User: The target is the N-terminal domain-containing form of thiol:disulfide interchange protein DsbD from Gammaproteobacteria.

Target sequence: MQHSSSSVIRTRRQALLAGCFLALMLPAGLDAQPGSSLFGGSRFLPVDQAFSYYTSLDSDSQISIHWTIAPGYYLYADKFSVSVSSPESESGELAFELPAGVAHNDEYFGDVTVFYDSLRISLQLPQTLTDSTEDIVLQLDYQGCAEAGLCYPPESREIPIYR

My starting minibinder: DEEERMLIMERFAFLLNQKKILDKLIKEGFTKEEAKEFLKGLVEGFLEFQKPLMEKYKKKYPKEHDFYEERYKNKLNQ

Backbone model:
Amino acid sequence: MQHSSSSVIRTRRQALLAGCFLALMLPAGLDAQPGSSLFGGSRFLPVDQAFSYYTSLDSDSQISIHWTIAPGYYLYADKFSVSVSSPESESGELAFELPAGVAHNDEYFGDVTVFYDSLRISLQLPQTLTDSTEDIVLQLDYQGCAEAGLCYPPESREIPIYR
Amino acid sequence: DEEERMLIMERFAFLLNQKKILDKLIKEGFTKEEAKEFLKGLVEGFLEFQKPLMEKYKKKYPKEHDFYEERYKNKLNQ
């Protein structure tokens, strides 16, 4: 016999279970992350810690971007873009090479190709930039996610190259 | 302010991963209909209670907001 009393009990039990689940999604509720950040042990790294990189000038015409991807995180293959933002006379997209990626499916973009652990992106500078001694500023666009379900917004970074 | 930004990003992660949450509720003993009704209530409560914070987020990070909102709207059409 279902009465208001039984309905209230189910509602409280449902709320407790969902509260526990939400607490597991919240930074403060995770055992794996007590006090690891100023956000109360967030289960998600700040984006620059999840996806870090450095650049190298490999030759007069070749630049590499060296990625370190934190365990449990991944970068989308299809979301990389590199362009010249300075000098403005050379502005525009640059071609780059990616290694083979891994098939993945997530709730944000469905079937995708991604990178884990480490990645090197090779850029070839056009002749006009190679012939110049002017400093270059590149714009790097990228996007990645945590396996646990947070996808970071698209990121954009400027990369000064001094020569 | 960064805490508020991360909170909104995590709320969008919740909204976009509702199937995983539903599956966990069912595994814990809820019927499918009970789990769906409970998630509906949580989503409605989030949208109502977080409205001022969401508006602040939208004003400060409009491109991030548009990214998440587009994905969430696409989920609603499925």

Where does it sit?

Reply: Binder helices 1 and 3 meet target loops around F44, E107 to F109 and G149 to P154, while helix 2 lies against a hydrophobic target helix. All structures and binding changes here are computed, and none is confirmed by measurement.

User: What does F30M do, in the binder loop after helix 1?

Reply: The calculation is indifferent, so the start remains the incumbent. Phenylalanine rests on target L17, whereas methionine finds no lasting partner and the pose moves. That contact seems dispensable here.

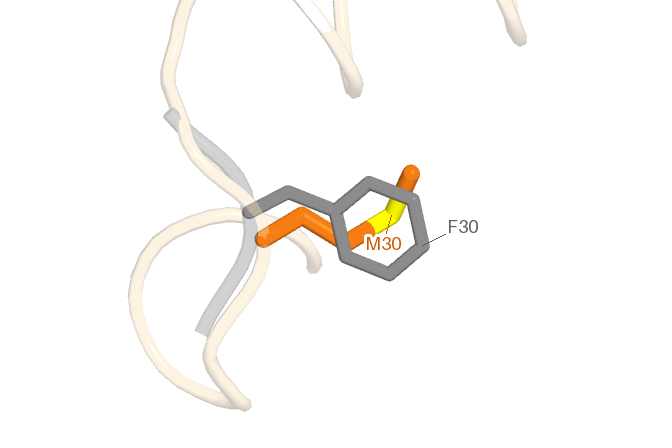
F30M is shown with the old binder laid onto the new pose, old side chain gray and new orange, with no target residue (otherwise blue) near enough to draw. Each close-up shows one of several predicted models, with close polar atoms joined by dashes; the description keeps to bonds found in a majority of the models.

User: And E3R with E10D, in helix 1?

Reply: The pair is expected to hurt and is dropped. Binder E3 has no stable contact, E10 leans on target F44, and the mutant cannot be placed reliably. Shorter, still charged aspartate may suit that ring poorly, but the charge reversal at position 3 could also matter.

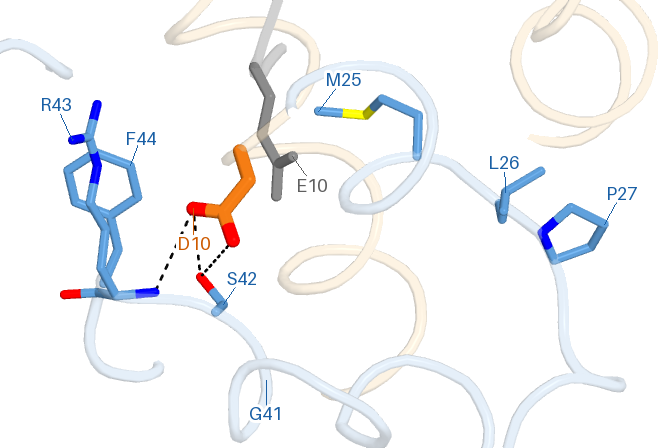
E10D is shown with target M25 to P27 and G41 to F44.

User: What about L16F with E64F?

Reply: The calculation strongly disfavors this mutant. In the incumbent, L16 on helix 1 meets target Y108, and E64 on helix 3 meets target P153. Two added rings might crowd these loops, though there is no trustworthy pose to check.

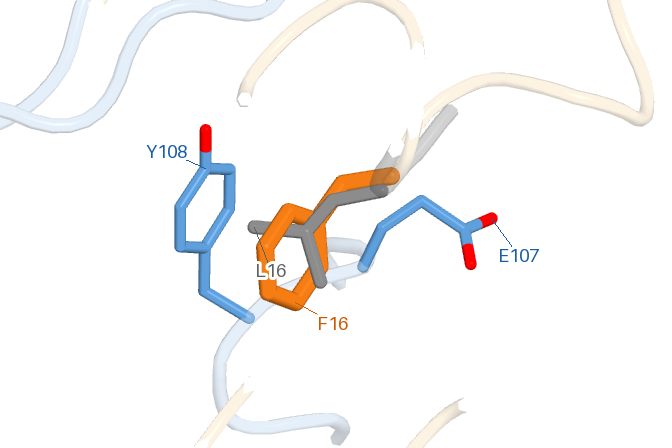
L16F is laid onto the earlier pose beside target E107 and Y108.

User: How does I21T fare, in helix 1?

Reply: It is disfavored, so isoleucine stays. Binder I21 has no regular target partner and the mutant's placement is uncertain, so contacts do not explain the result.

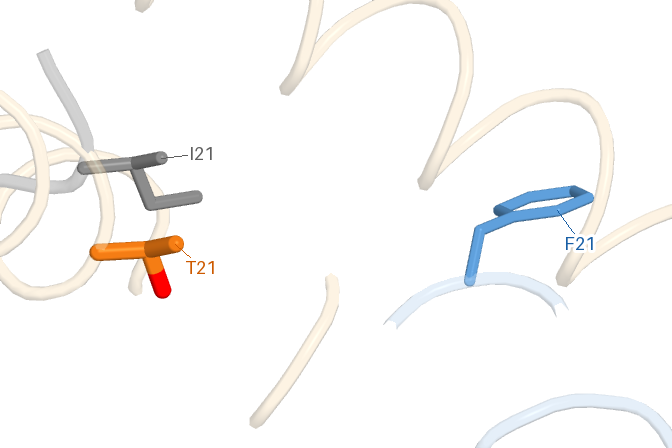
I21T appears with target F21.

User: What happens with E10V?

Reply: It is expected to help greatly and becomes the incumbent. Glutamate touches target F44, while valine nestles among target G35, F44 and L150. The binder also shifts, bringing its M6 to target Q33, its L7 to target P34, and its R11 into a hydrogen bond with the target L24 backbone. A small nonpolar side chain probably fits this greasy patch without the cost of burying a charge.

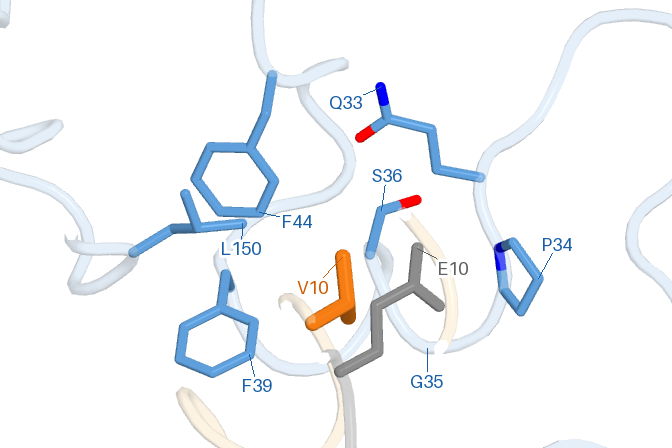
E10V is shown among target Q33 to S36, F39, F44 and L150.

User: And R11F with F14Y, both in helix 1?

Reply: Predicted binding is about level, and neither is kept. Position 11 loses its hold on target L24. Tyrosine retains the contacts of F14 with target L38 and F39 and adds a hydrogen bond to the target G35 backbone. The pose moves and helix 2 loses some packing, so gains and losses may cancel.

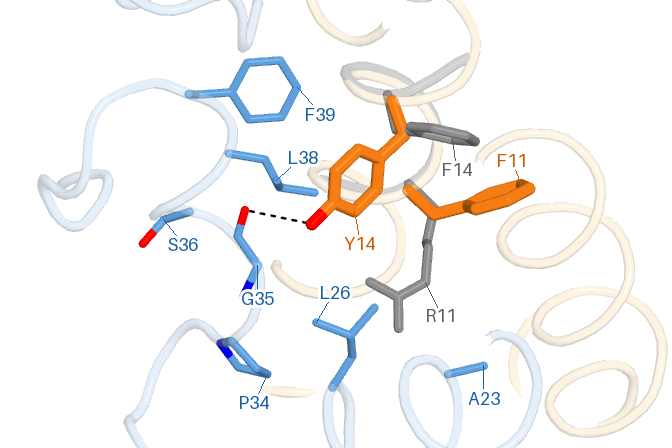
F14Y and R11F appear with target residues including G35, L38 and F39.

User: What of L42M with F67A?

Reply: Together they are expected to hurt badly, and are discarded. Binder L42, on helix 2, touches target F21 and L24. Binder F67, on helix 3, spans target Y108, F109, Q143, P153 and P154. The mutant has no dependable pose. Removing that broad ring is a plausible cause, though it is not tested alone.

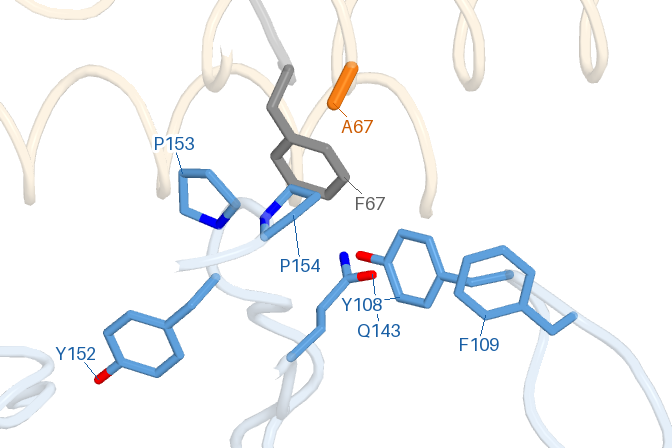
F67A is shown with target Y108, F109, Q143 and Y152 to P154.

User: How about A13D, N17E, E37L and Q50Y together?

Reply: This set is heavily disfavored. In the incumbent's helix 1, A13 sits against target F39 and L150, and N17 hydrogen-bonds to the target G149 backbone. In helix 2, Q50 bonds to the target L24 backbone and E37 has no consistent partner. New acids beside hydrophobic residues could be costly, but the mutant's pose is unresolved and no one mutation can be blamed.

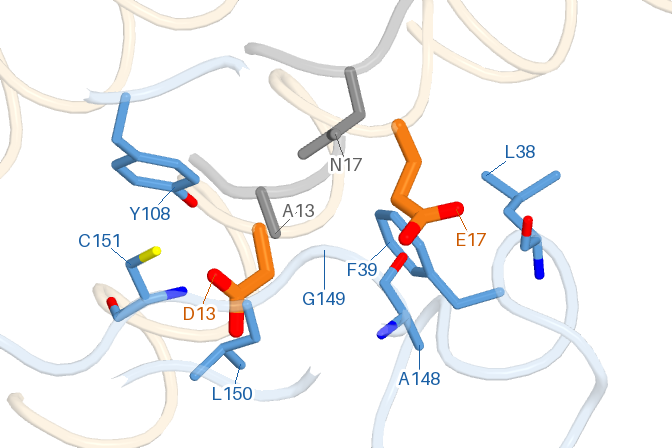
A13D and N17E are laid onto the earlier pose near target F39, Y108, G149 and L150.

User: What does L16F with G45L give?

Reply: The calculation favors it, and both join the incumbent. Where leucine meets target Y108, F16 reaches target E107 too, and the binder A13 backbone gains a hydrogen bond to Y108, although binder R11 and F14 lose contacts. On helix 2, G45 only grazes target F21 and M25, and L45 has no persistent partner. Broader packing or a steadier helix without glycine could explain the gain. Since F16 is tolerated here, E64F looks the likelier earlier culprit, though the background differs.

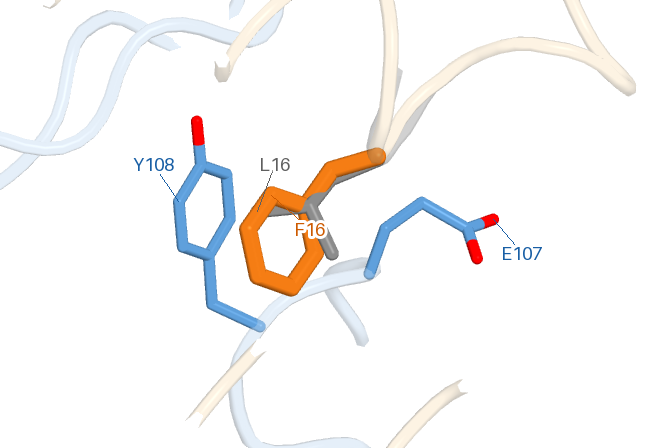
L16F appears beside target E107 and Y108.

User: And V10W?

Reply: It is expected to hurt considerably, so valine stays. Tryptophan leaves target F44 for target P34, L38 and F39, hydrogen-bonding to the P34 backbone, and binder M6 loses F44 too. The ring seems too large for valine's niche, and its new contacts apparently do not compensate.

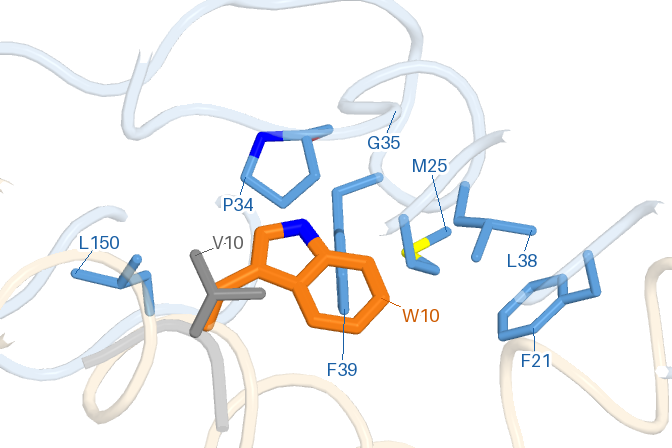
V10W is shown with target residues including P34, L38 and F39.

User: What about M6Q, in helix 1?

Reply: This one is disfavored and set aside. Methionine lies against target Q33 and F44; glutamine meets target R43 and F44 and bonds to the F44 backbone. As the pose shifts, some contacts form, but binder R5 loses its salt bridge to target E155, and binder L7 and M9 lose packing. The hydrogen bond may not repay that rearrangement.

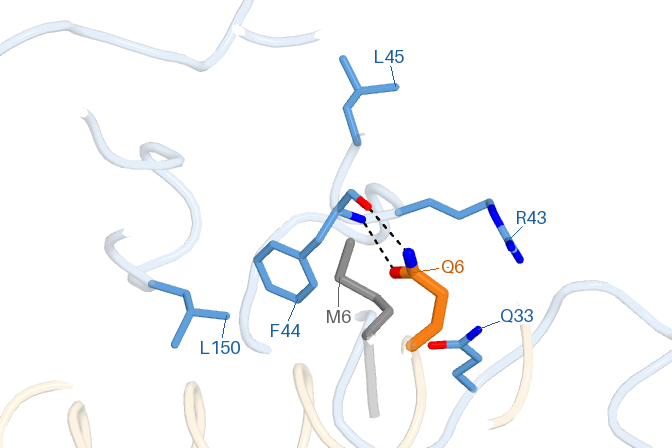
M6Q appears with target Q33, R43 to L45 and L150.

User: What if V10E restores the glutamate?

Reply: The calculation disfavors that strongly. Either residue touches target F44, but with glutamate, binder M6 loses target Q33 and binder A13 loses target F39 and Y108. This supports the idea that the patch dislikes charge, and valine remains.

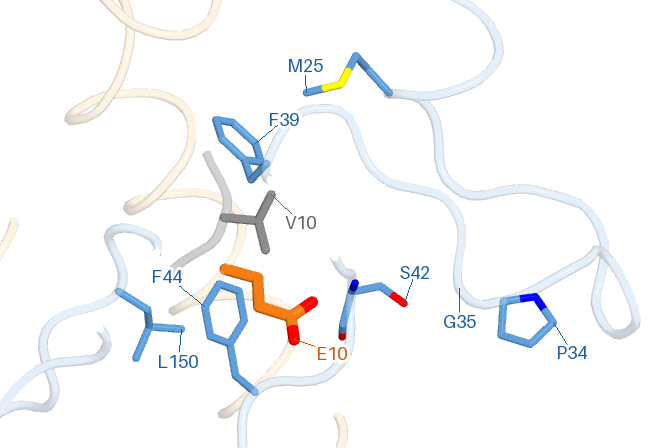
V10E is shown with target residues including F39, F44 and L150.

User: And F46N, in helix 2?

Reply: No real change is expected, and the incumbent stands. Phenylalanine only brushes target F21 and M25, as asparagine does target L24. Binder A13 loses its hydrogen bond to target Y108, seemingly at little cost.

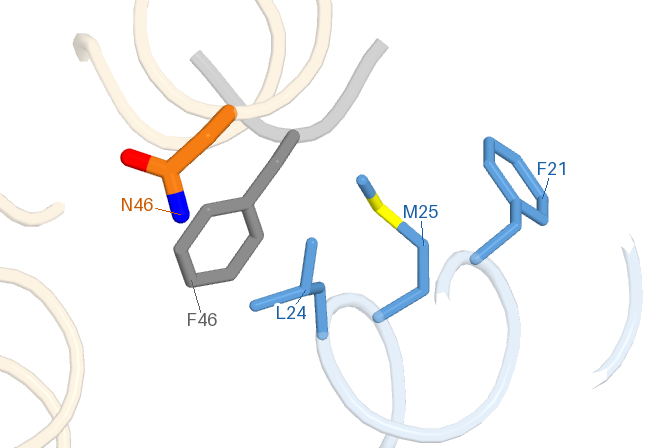
F46N appears with target F21, L24 and M25.

User: How do L7Y, F16I, L42V and R71M fare together?

Reply: They are expected to help, and all four enter the incumbent. Leucine at position 7 touches just target P34. Tyrosine adds target P27 and A32, a hydrogen bond to the target L24 backbone, and a backbone-to-backbone bond with A32. Binder I16 keeps target E107 and Y108, and binder V42 meets target L24 as well as F21. On helix 3, M71 stays against target Y108 and F109 without arginine's hydrogen bond. Elsewhere, binder M6 trades target F44 for A32. Tyrosine's mix of ring and hydroxyl may suit this loop, but its contribution is not isolated.

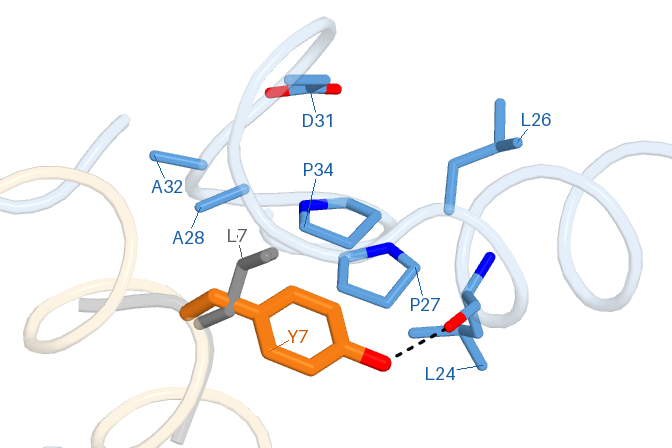
L7Y is shown with target residues including L24, P27, A32 and P34.

User: What about A13L, F38Y, Y57F and E64V?

Reply: That mutant is sharply disfavored and is not kept. Binder A13 sits against target F39 and L150, and binder F38, on helix 2, among target L17, C20, F21 and L38. Binder E64 touches target P153, while Y57 has no settled partner. Bulk at 13 or a buried hydroxyl at 38 might interfere, but no reliable pose emerges to tell.

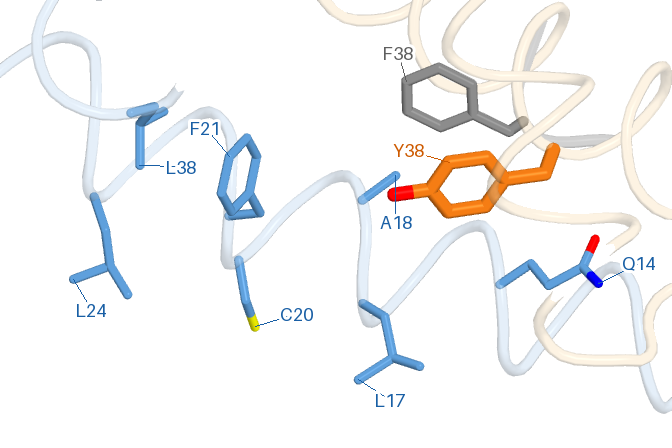
F38Y appears with target residues including L17, C20, F21 and L38.

User: And N17V, G29L, F46Y and Y57L?

Reply: These are expected to hurt a great deal, leaving the incumbent in place. Valine cannot make asparagine's side-chain hydrogen bond to target G149. In the binder loop, G29 has a backbone bond to target R13 that L29 lacks. Binder Y46 loses the contact of F46 with target L24, position 57 stays unengaged, and the pose moves. The lost bonds may matter, but the effects cannot be separated.

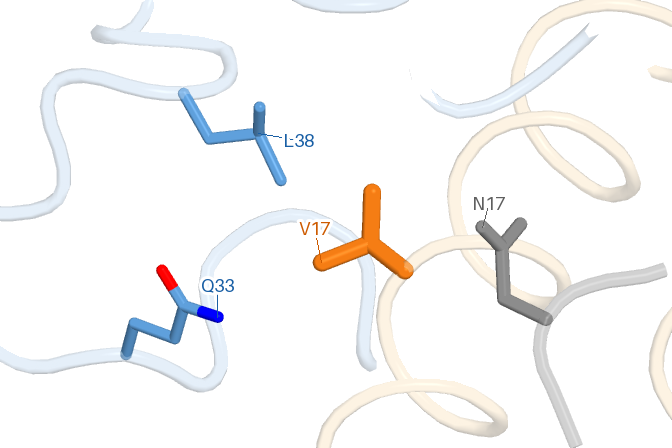
N17V is shown with target Q33 and L38, the old binder laid onto the new pose.

User: Which design comes out best overall?

Reply: The one carrying L7Y, E10V, L16I, L42V, G45L and R71M, which the calculation strongly favors over the start.

Its sequence: DEEERMYIMVRFAFLINQKKILDKLIKEGFTKEEAKEFLKGVVELFLEFQKPLMEKYKKKYPKEHDFYEEMYKNKLNQ

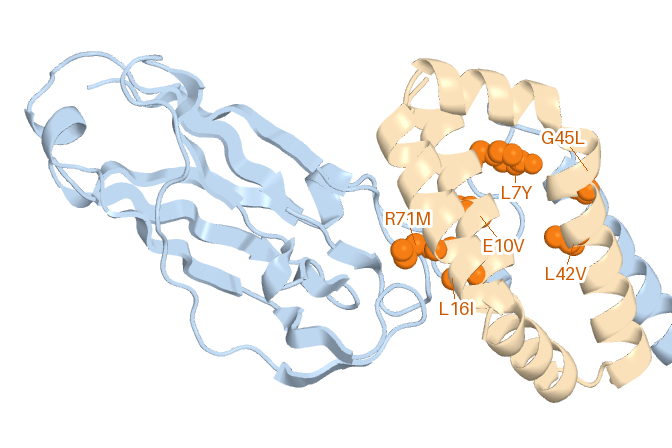
The whole complex is shown with the target pale blue, the binder pale orange and side chains that differ from the start as orange spheres.

User: So what does this target want from a binder?

Reply: The predictions most clearly favor a compact hydrophobe at binder position 10, beside target F44, and methionine over glutamine at 6.

Other preferences are inferred from grouped mutations and modelled contacts. Helix 1 offers tyrosine at 7 to the target loop around A32, small alanine at 13 to target F39 and L150, a hydrophobe at 16 to target Y108, and asparagine at 17 to the target G149 backbone. Nonpolar binder F38, V42 and L45 cover the target helix around F21, while binder F67 and M71 cover the target's Y108, F109 and P153 patch.

The predictions argue against charge or great bulk at 10 and, less certainly, against enlarging 13, removing the ring at 67 or giving up the hydrogen bonds at 17 and 29. They do not reward an extra hydrogen bond that comes at the expense of packing around positions 6 and 10.